# A minibinder on a GGDEF domain

The binder covers a surface of strands, helices and loops on a diguanylate cyclase (GGDEF) domain-containing protein from Actinomycetes. This surface mixes an accessible strand edge with hydrophobic and acidic side chains.

Target sequence: MHLCEWMSTSTPLPRRASRSAATLGTATVAAAAGWAATAYRLRMRTRQLARAHRDPVTGLLTRTGFEAAAVRTLTKANAVGLLDLDGFKPINDTHGHRVLRTVARRLDAELGTAAVTGRLGGDELAFVARLSDLDQLDRLLSALTAPITLPDLGRPLHVGVSLGITTVTTPAPDLNEALDGADLAMYEAKTHRVGWRVHSPQTVPEFQKAVLRPPPCEGEPSGLMPTDTARR

Starting binder, 86 residues: MKLEELDLVVKTIEYKGKTYFSVVVTEPSPGSLVFADTPEDAREAVESFLRVLNLFDGVPYRITEFEPDDDDDDDEVARVRARRIS

Predicted starting complex, target first:
Amino acid sequence: MHLCEWMSTSTPLPRRASRSAATLGTATVAAAAGWAATAYRLRMRTRQLARAHRDPVTGLLTRTGFEAAAVRTLTKANAVGLLDLDGFKPINDTHGHRVLRTVARRLDAELGTAAVTGRLGGDELAFVARLSDLDQLDRLLSALTAPITLPDLGRPLHVGVSLGITTVTTPAPDLNEALDGADLAMYEAKTHRVGWRVHSPQTVPEFQKAVLRPPPCEGEPSGLMPTDTARR
Amino acid sequence: MKLEELDLVVKTIEYKGKTYFSVVVTEPSPGSLVFADTPEDAREAVESFLRVLNLFDGVPYRITEFEPDDDDDDDEVARVRARRIS
Repeated sequence: MHLCEWMSTSTPLPRRASRSAATLGTATVAAAAGWAATAYRLRMRTRQLARAHRDPVTGLLTRTGFEAAAVRTLTKANAVGLLDLDGFKPINDTHGHRVLRTVARRLDAELGTAAVTGRLGGDELAFVARLSDLDQLDRLLSALTAPITLPDLGRPLHVGVSLGITTVTTPAPDLNEALDGADLAMYEAKTHRVGWRVHSPQTVPEFQKAVLRPPPCEGEPSGLMPTDTARR
Repeated sequence: MKLEELDLVVKTIEYKGKTYFSVVVTEPSPGSLVFADTPEDAREAVESFLRVLNLFDGVPYRITEFEPDDDDDDDEVARVRARRIS
């Protein structure tokens, strides 16, 4: 049997208080390091997301960035557009991306900061905007197709653009459906060598259709129709 | 300029296995064309086009003449005249 069991050896080990202070100090340093590492990862993640949203060639939004930004802008827009450069591959092979960059800059400048603009692939540029009238499409096309001066070329370069628009009238339309309609319009513009086309989705509500159609005015009263026949 | 009358041609187009109507102003702007994706008929396509003009430009038109083209040998299906309403 043993004396050790009941030793009131409550040695007040400073070790508990000393270990508590050291443990607390160590935990504080570890927590600060964890916060610093988390903050660093968040900053790097944020920078990676920003790079994923901007196209390095044009400075416009990437497809991912365009789709994300368009959701909010669609509620205020009346148009979704697609455009491409006519004969892009030979132009890009000869002059590099300088032509695409110029067209992209002009697009962004003409539509302004309220619009959303992006590069969806190759030579396809897209936008979500509120157009003031259809004449704005002619002005946009003129700005996009204005002669391009390159430092190493002795003459202006002329590049055609095919532009397709879908009209947007409802709050929160499906962006992919709007882009499909704009693609149809762009295809038609390219095929017929015209500058732009507009796709008009589903018809307006039923009562507006009734207003646009002439009412049937015959078939009710059997009134005498005026006839100016005799003389002439 | 906002014309008192429009001369329109309705055509069919094929795109991704579907048929659509295309409404063409015969003069002058290369970018003034609109088409509807409703397949109901050529008249509805023109009415949709006129709604787009009114929506963007604030100029209402109504159809005054509608001449169907029964020639199946081309993509033209109608010629249409529309008049500006006050």

Every structure and binding outcome here comes from computation, not measurement. Each variant makes replacements in the running best, initially the starting binder, and is compared with it.

## The binder's strands and helix

Do L33V and A36P affect how the binder binds the target? They seem to: predicted binding weakens. Binder L33, in the third strand, packs against target R197 and makes a backbone hydrogen bond with V198; valine only packs against V198. Position 36 barely reaches the target either way, but proline lacks a backbone NH and may disturb strand pairing. Either replacement could be responsible, and neither is kept.

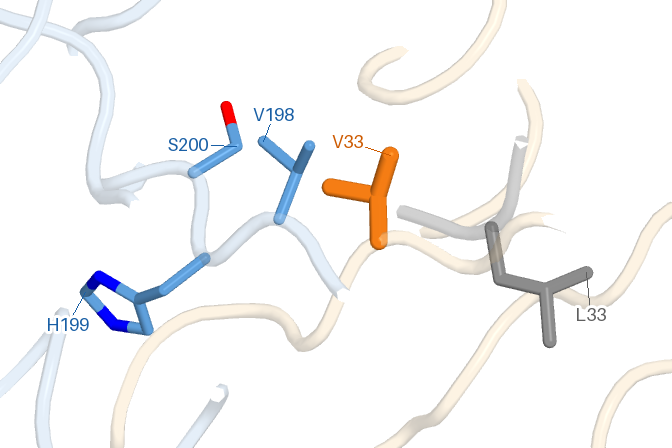
L33V near target V198, H199 and S200, with the old binder laid onto the new pose, the old side chain gray, the new one orange and target residues blue. In every panel, a dashed line is a polar contact in that particular model; the text counts only contacts that most of the models share.

Does E14H make the association less stable? No, predicted stability is about the same. Binder E14, in the first strand, only grazes target Y187, and histidine makes no steady contact, so there seems little to lose. The running best stands.

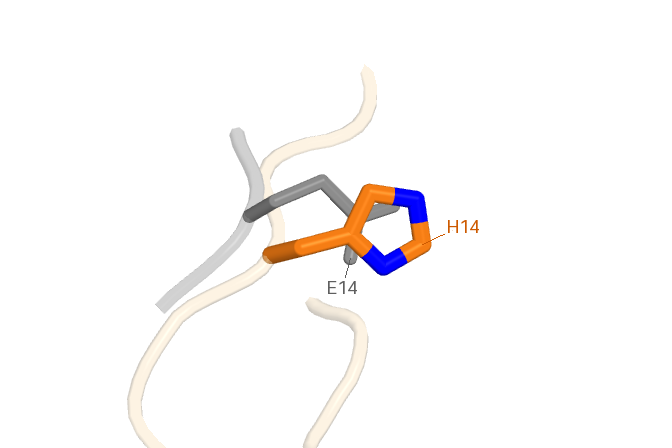
E14H, with no target residue close enough to be drawn.

Do S22K and L55W help, hurt or make no difference? They hurt predicted binding. Beforehand, binder S22 in the second strand brushes target E188, while binder L55 in the helix has no steady partner. Both new side chains are bulkier, but the variant cannot be placed reliably, so contacts offer no explanation. Both are dropped.

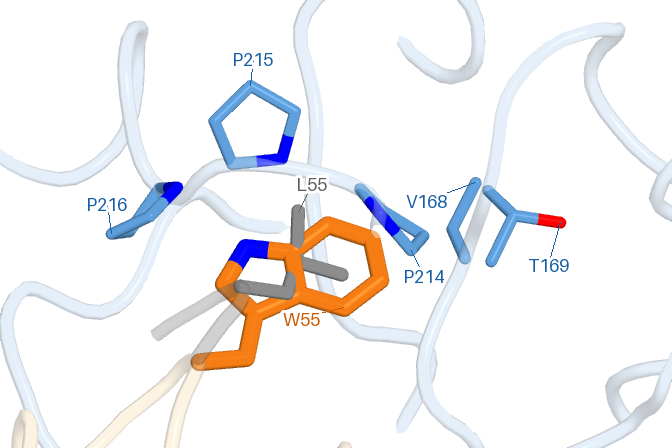
L55W with target V168, T169 and P214 to P216.

Do D37V and F56Y affect binding? They seem to: predicted binding improves, giving a new running best. Binder F56, on the helix, rests against target N78, L131, D133, L134 and T167. Tyrosine keeps these contacts, and hydrogen-bonds to the target N78 backbone. Valine at binder 37 gives up aspartate's packing on target H199 and backbone pairing with S200, while the shifted pose brings binder L55 onto target T167. The added hydrogen bond is a plausible benefit, though the replacements are not tested apart.

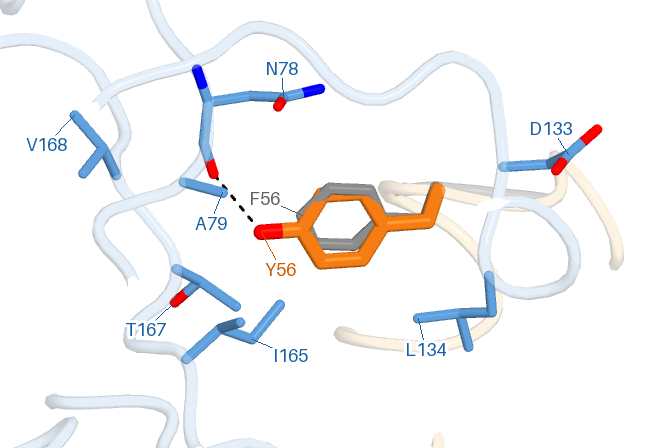
F56Y among target N78, D133, L134, I165 and T167, with the old binder laid onto the new pose.

## Along the target's strand edge

Does F35V make the association less stable? No, it is predicted to become more stable, and V35 is carried forward. In the binder's third strand, phenylalanine packs against target L184 and H199; valine retains only H199. Losing a contact does not explain a gain, but a compact, strand-favoring side chain may let the shifted binder settle better.

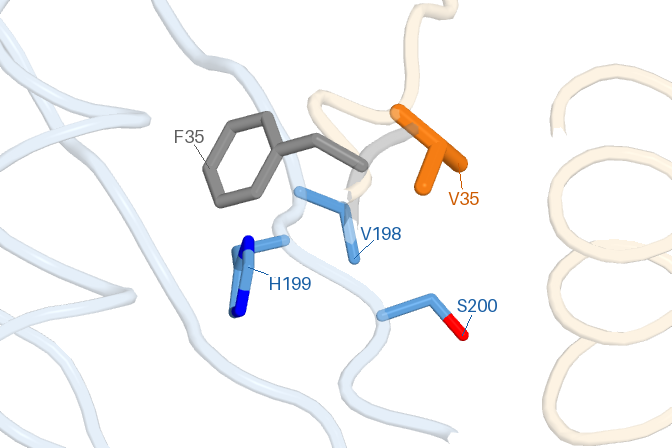
F35V beside target V198, H199 and S200, with the old binder laid onto the new pose.

Are P39A and E76V helpful, harmful or neutral? Helpful, by prediction, and both join the running best. Neither loop position touches the target steadily, before or after. Elsewhere, binder L33 gains packing on target L134, while binder A36 packs on target H199 and binder T38 hydrogen-bonds to it. Removing proline may free the loop to adjust, but the effect looks indirect and cannot be assigned to one replacement.

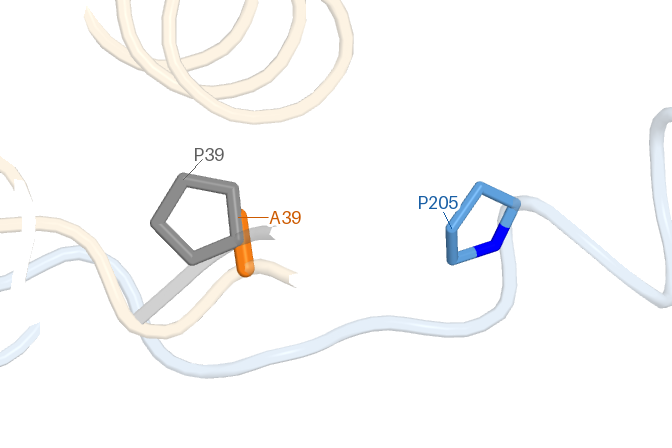
P39A with target P205.

## The target's helical face and the patch around L134

Do Y15F and D57S affect binding? They seem to: predicted binding weakens greatly. Binder Y15, in the first strand, hydrogen-bonds to target D183 and packs against it, L184 and Y187. Binder D57, on the helix, hydrogen-bonds to the target L134 backbone. Phenylalanine lacks the hydroxyl and serine has less reach, so both bonds may be lost, but no trustworthy pose emerges to check this. The pair is discarded.

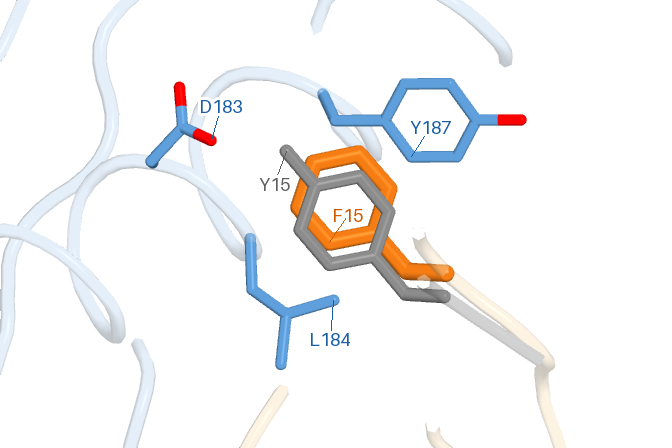
Y15F near target D183, L184 and Y187, with the variant laid onto the earlier design's pose.

Do I13V and K16E make the association less stable? Yes, far less stable in the model, and neither stays. Binder I13, in the first strand, packs against target E188, which the shorter valine hardly reaches. In the following loop, binder K16 forms a salt bridge with target D183; glutamate instead puts two negative charges together. Repulsion and lost packing could both contribute.

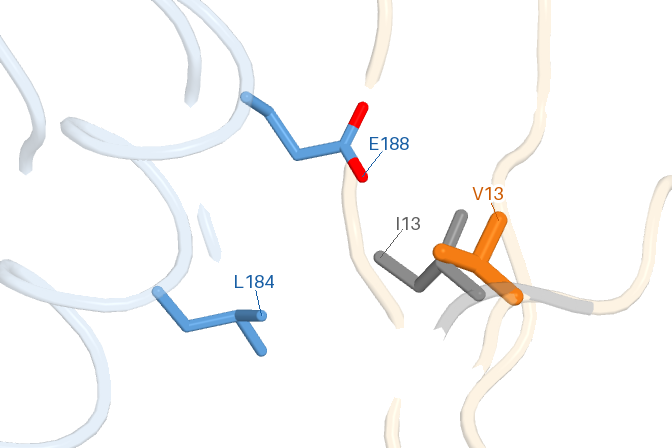
I13V beside target L184 and E188.

Does Y56L help, hurt or make no difference? It hurts predicted binding badly, so tyrosine stays. Binder Y56 spans target N78, L131, D133, L134, I165 and T167 and hydrogen-bonds to the N78 backbone. Leucine reaches only L134 and T167 and loses that bond. Since this replacement comes alone, it suggests that hydrophobicity is not enough here: the patch favors a broad ring, probably helped by a polar tip.

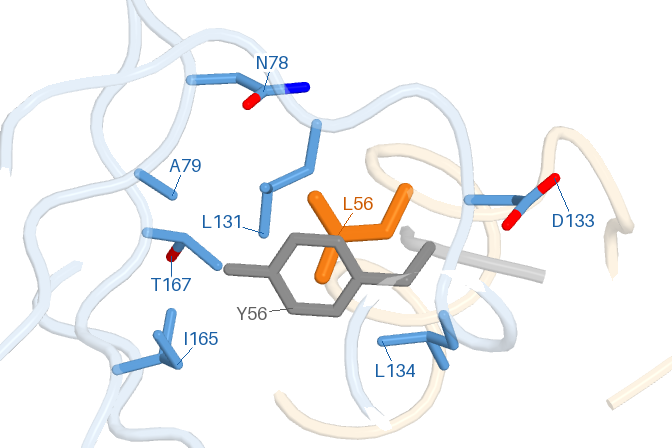
Y56L among target N78, L131, D133, L134, I165 and T167.

## Around target V198 to Q202

Do V35N and V52T affect binding? They seem to: predicted binding falls sharply. In the running best, binder V35 packs against target V198 and S200, and binder V52, on the helix, against T167 and V198. Both polar replacements trade this packing for hydrogen bonds to target S200, and binder L33 and T38 lose contacts too. The new bonds apparently cannot repay the lost nonpolar fit. Both valines remain.

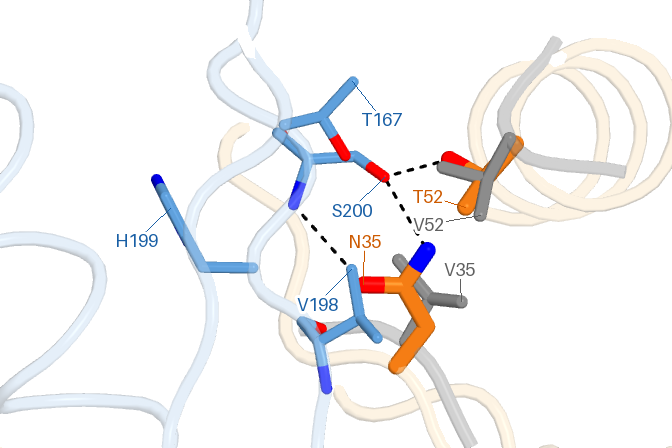
V35N and V52T with target T167, V198, H199 and S200.

Do T38N and E44N make the association less stable? Yes, computed stability drops, and they are set aside. Binder T38, just past the third strand, hydrogen-bonds to target H199, pairs with the S200 backbone and packs against P201 and Q202. Asparagine only skims S200 and Q202. Binder helix position 44 grazes target Q202 either way, making the loss of threonine the likelier cause, though it is not isolated.

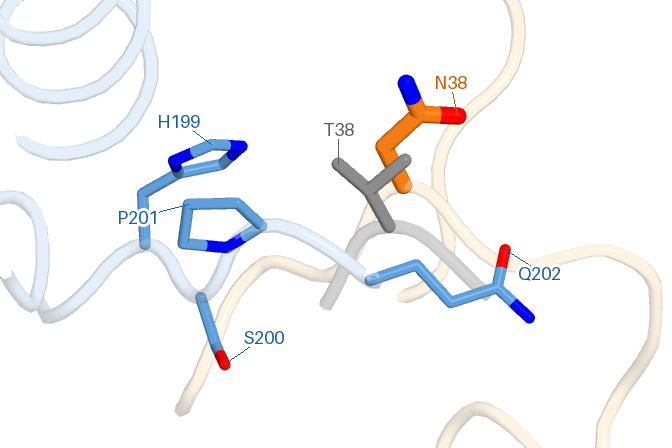
T38N beside target H199, S200, P201 and Q202.

Are K16I and V35T helpful, harmful or neutral? Harmful to predicted binding, so neither is kept. Isoleucine removes binder K16's salt bridge with target D183. Threonine resembles valine in shape but is more polar, and binder 35's packing on target V198 and S200 fades to glancing contacts. Binder A36 and T38 also lose interactions with target H199. Either replacement could account for the decline.

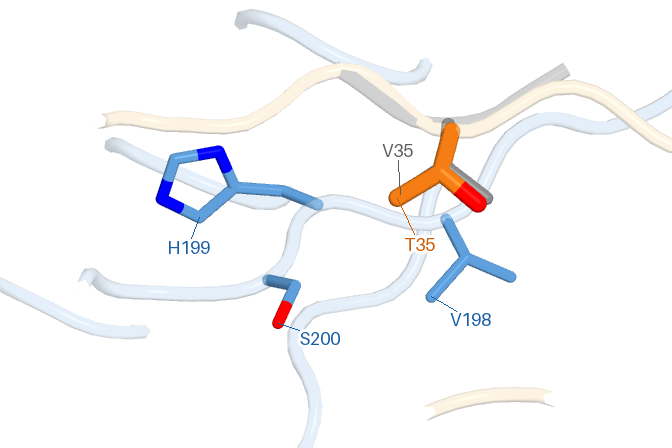
V35T near target V198, H199 and S200, with the old binder laid onto the new pose.

## The binder's helix and second strand

Do Y56H and D57N affect binding? They seem to: predicted binding is much weaker, and the running best stands. Histidine at binder 56 hydrogen-bonds to target N78, but packs only against N78 and L134, a fraction of tyrosine's footprint. Asparagine at binder 57 still touches target L134 but loses the bond to its backbone. The smaller ring probably covers the patch poorly, although the two losses cannot be separated.

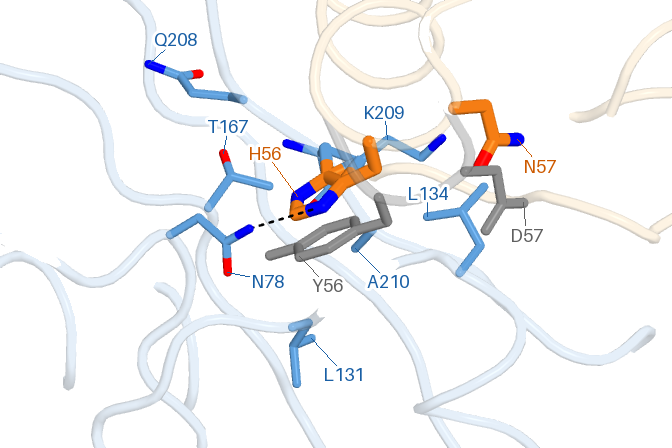
Y56H and D57N with target N78, L131, L134 and T167.

Does L55R make the association less stable? Yes, the predicted loss is large, and leucine is retained. Binder L55 packs against target T167 and T169, which arginine scarcely touches. As the pose moves, binder S48 gains a hydrogen bond to target S200, but binder V35, A36 and T38 lose contacts along that strand. A long, charged side chain seems poorly suited to these small, uncharged neighbors.

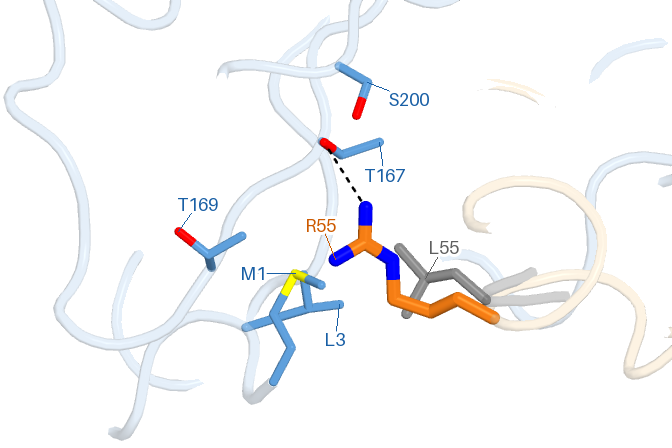
L55R near target T167, T169 and S200, with the old binder laid onto the new pose.

Does T19P help, hurt or make no difference? It helps predicted binding and enters the running best. Binder T19, in the second strand, has no steady target contact, and proline just brushes target L224. So light a touch hardly explains the gain; a stiffer backbone may favor the shifted pose.

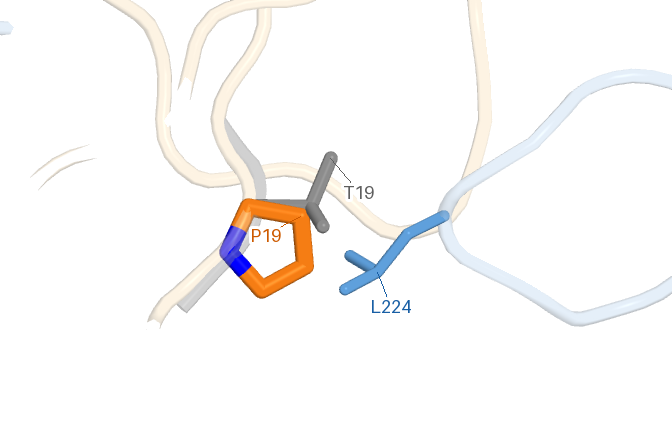
T19P beside target L224, with the old binder laid onto the new pose.

## The whole interface

The best design overall carries T19P, F35V, D37V, P39A, F56Y and E76V. It has a confidently modelled interface and is predicted to bind far better than the starting binder.

Final sequence: MKLEELDLVVKTIEYKGKPYFSVVVTEPSPGSLVVAVTAEDAREAVESFLRVLNLYDGVPYRITEFEPDDDDDDDVVARVRARRIS

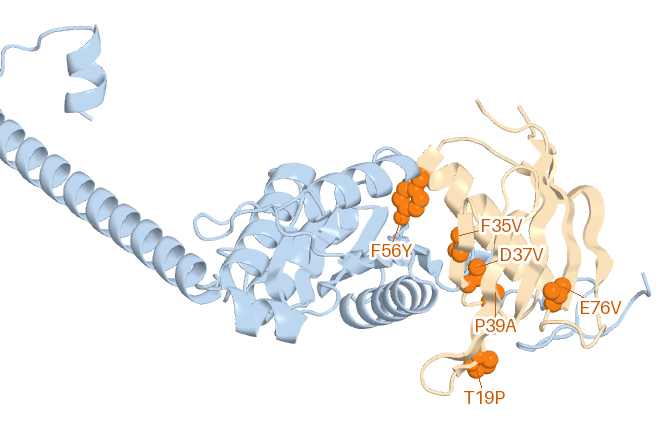
The final complex, with the target pale blue, the binder pale orange and side chains that differ from the start as orange spheres.

## What this target wants

The predictions favor tyrosine at binder 56, spread across the patch around target L134 and bonded to the N78 backbone, and leucine at binder 55 against target T167 and T169. At binder 35, compact valine is favored over phenylalanine. Beside it, binder A36 and T38 pair with the backbone of target V198 to Q202.

With less certainty, because their replacements come in pairs, the predictions also favor keeping nonpolar L33, V52 and I13 for packing, D57 for the target L134 backbone, T38 for target H199, and Y15 and K16 for target D183.

They argue against smaller side chains at binder 56, arginine at 55, polar residues at 35 and 52, proline at 36, and a negative charge facing target D183.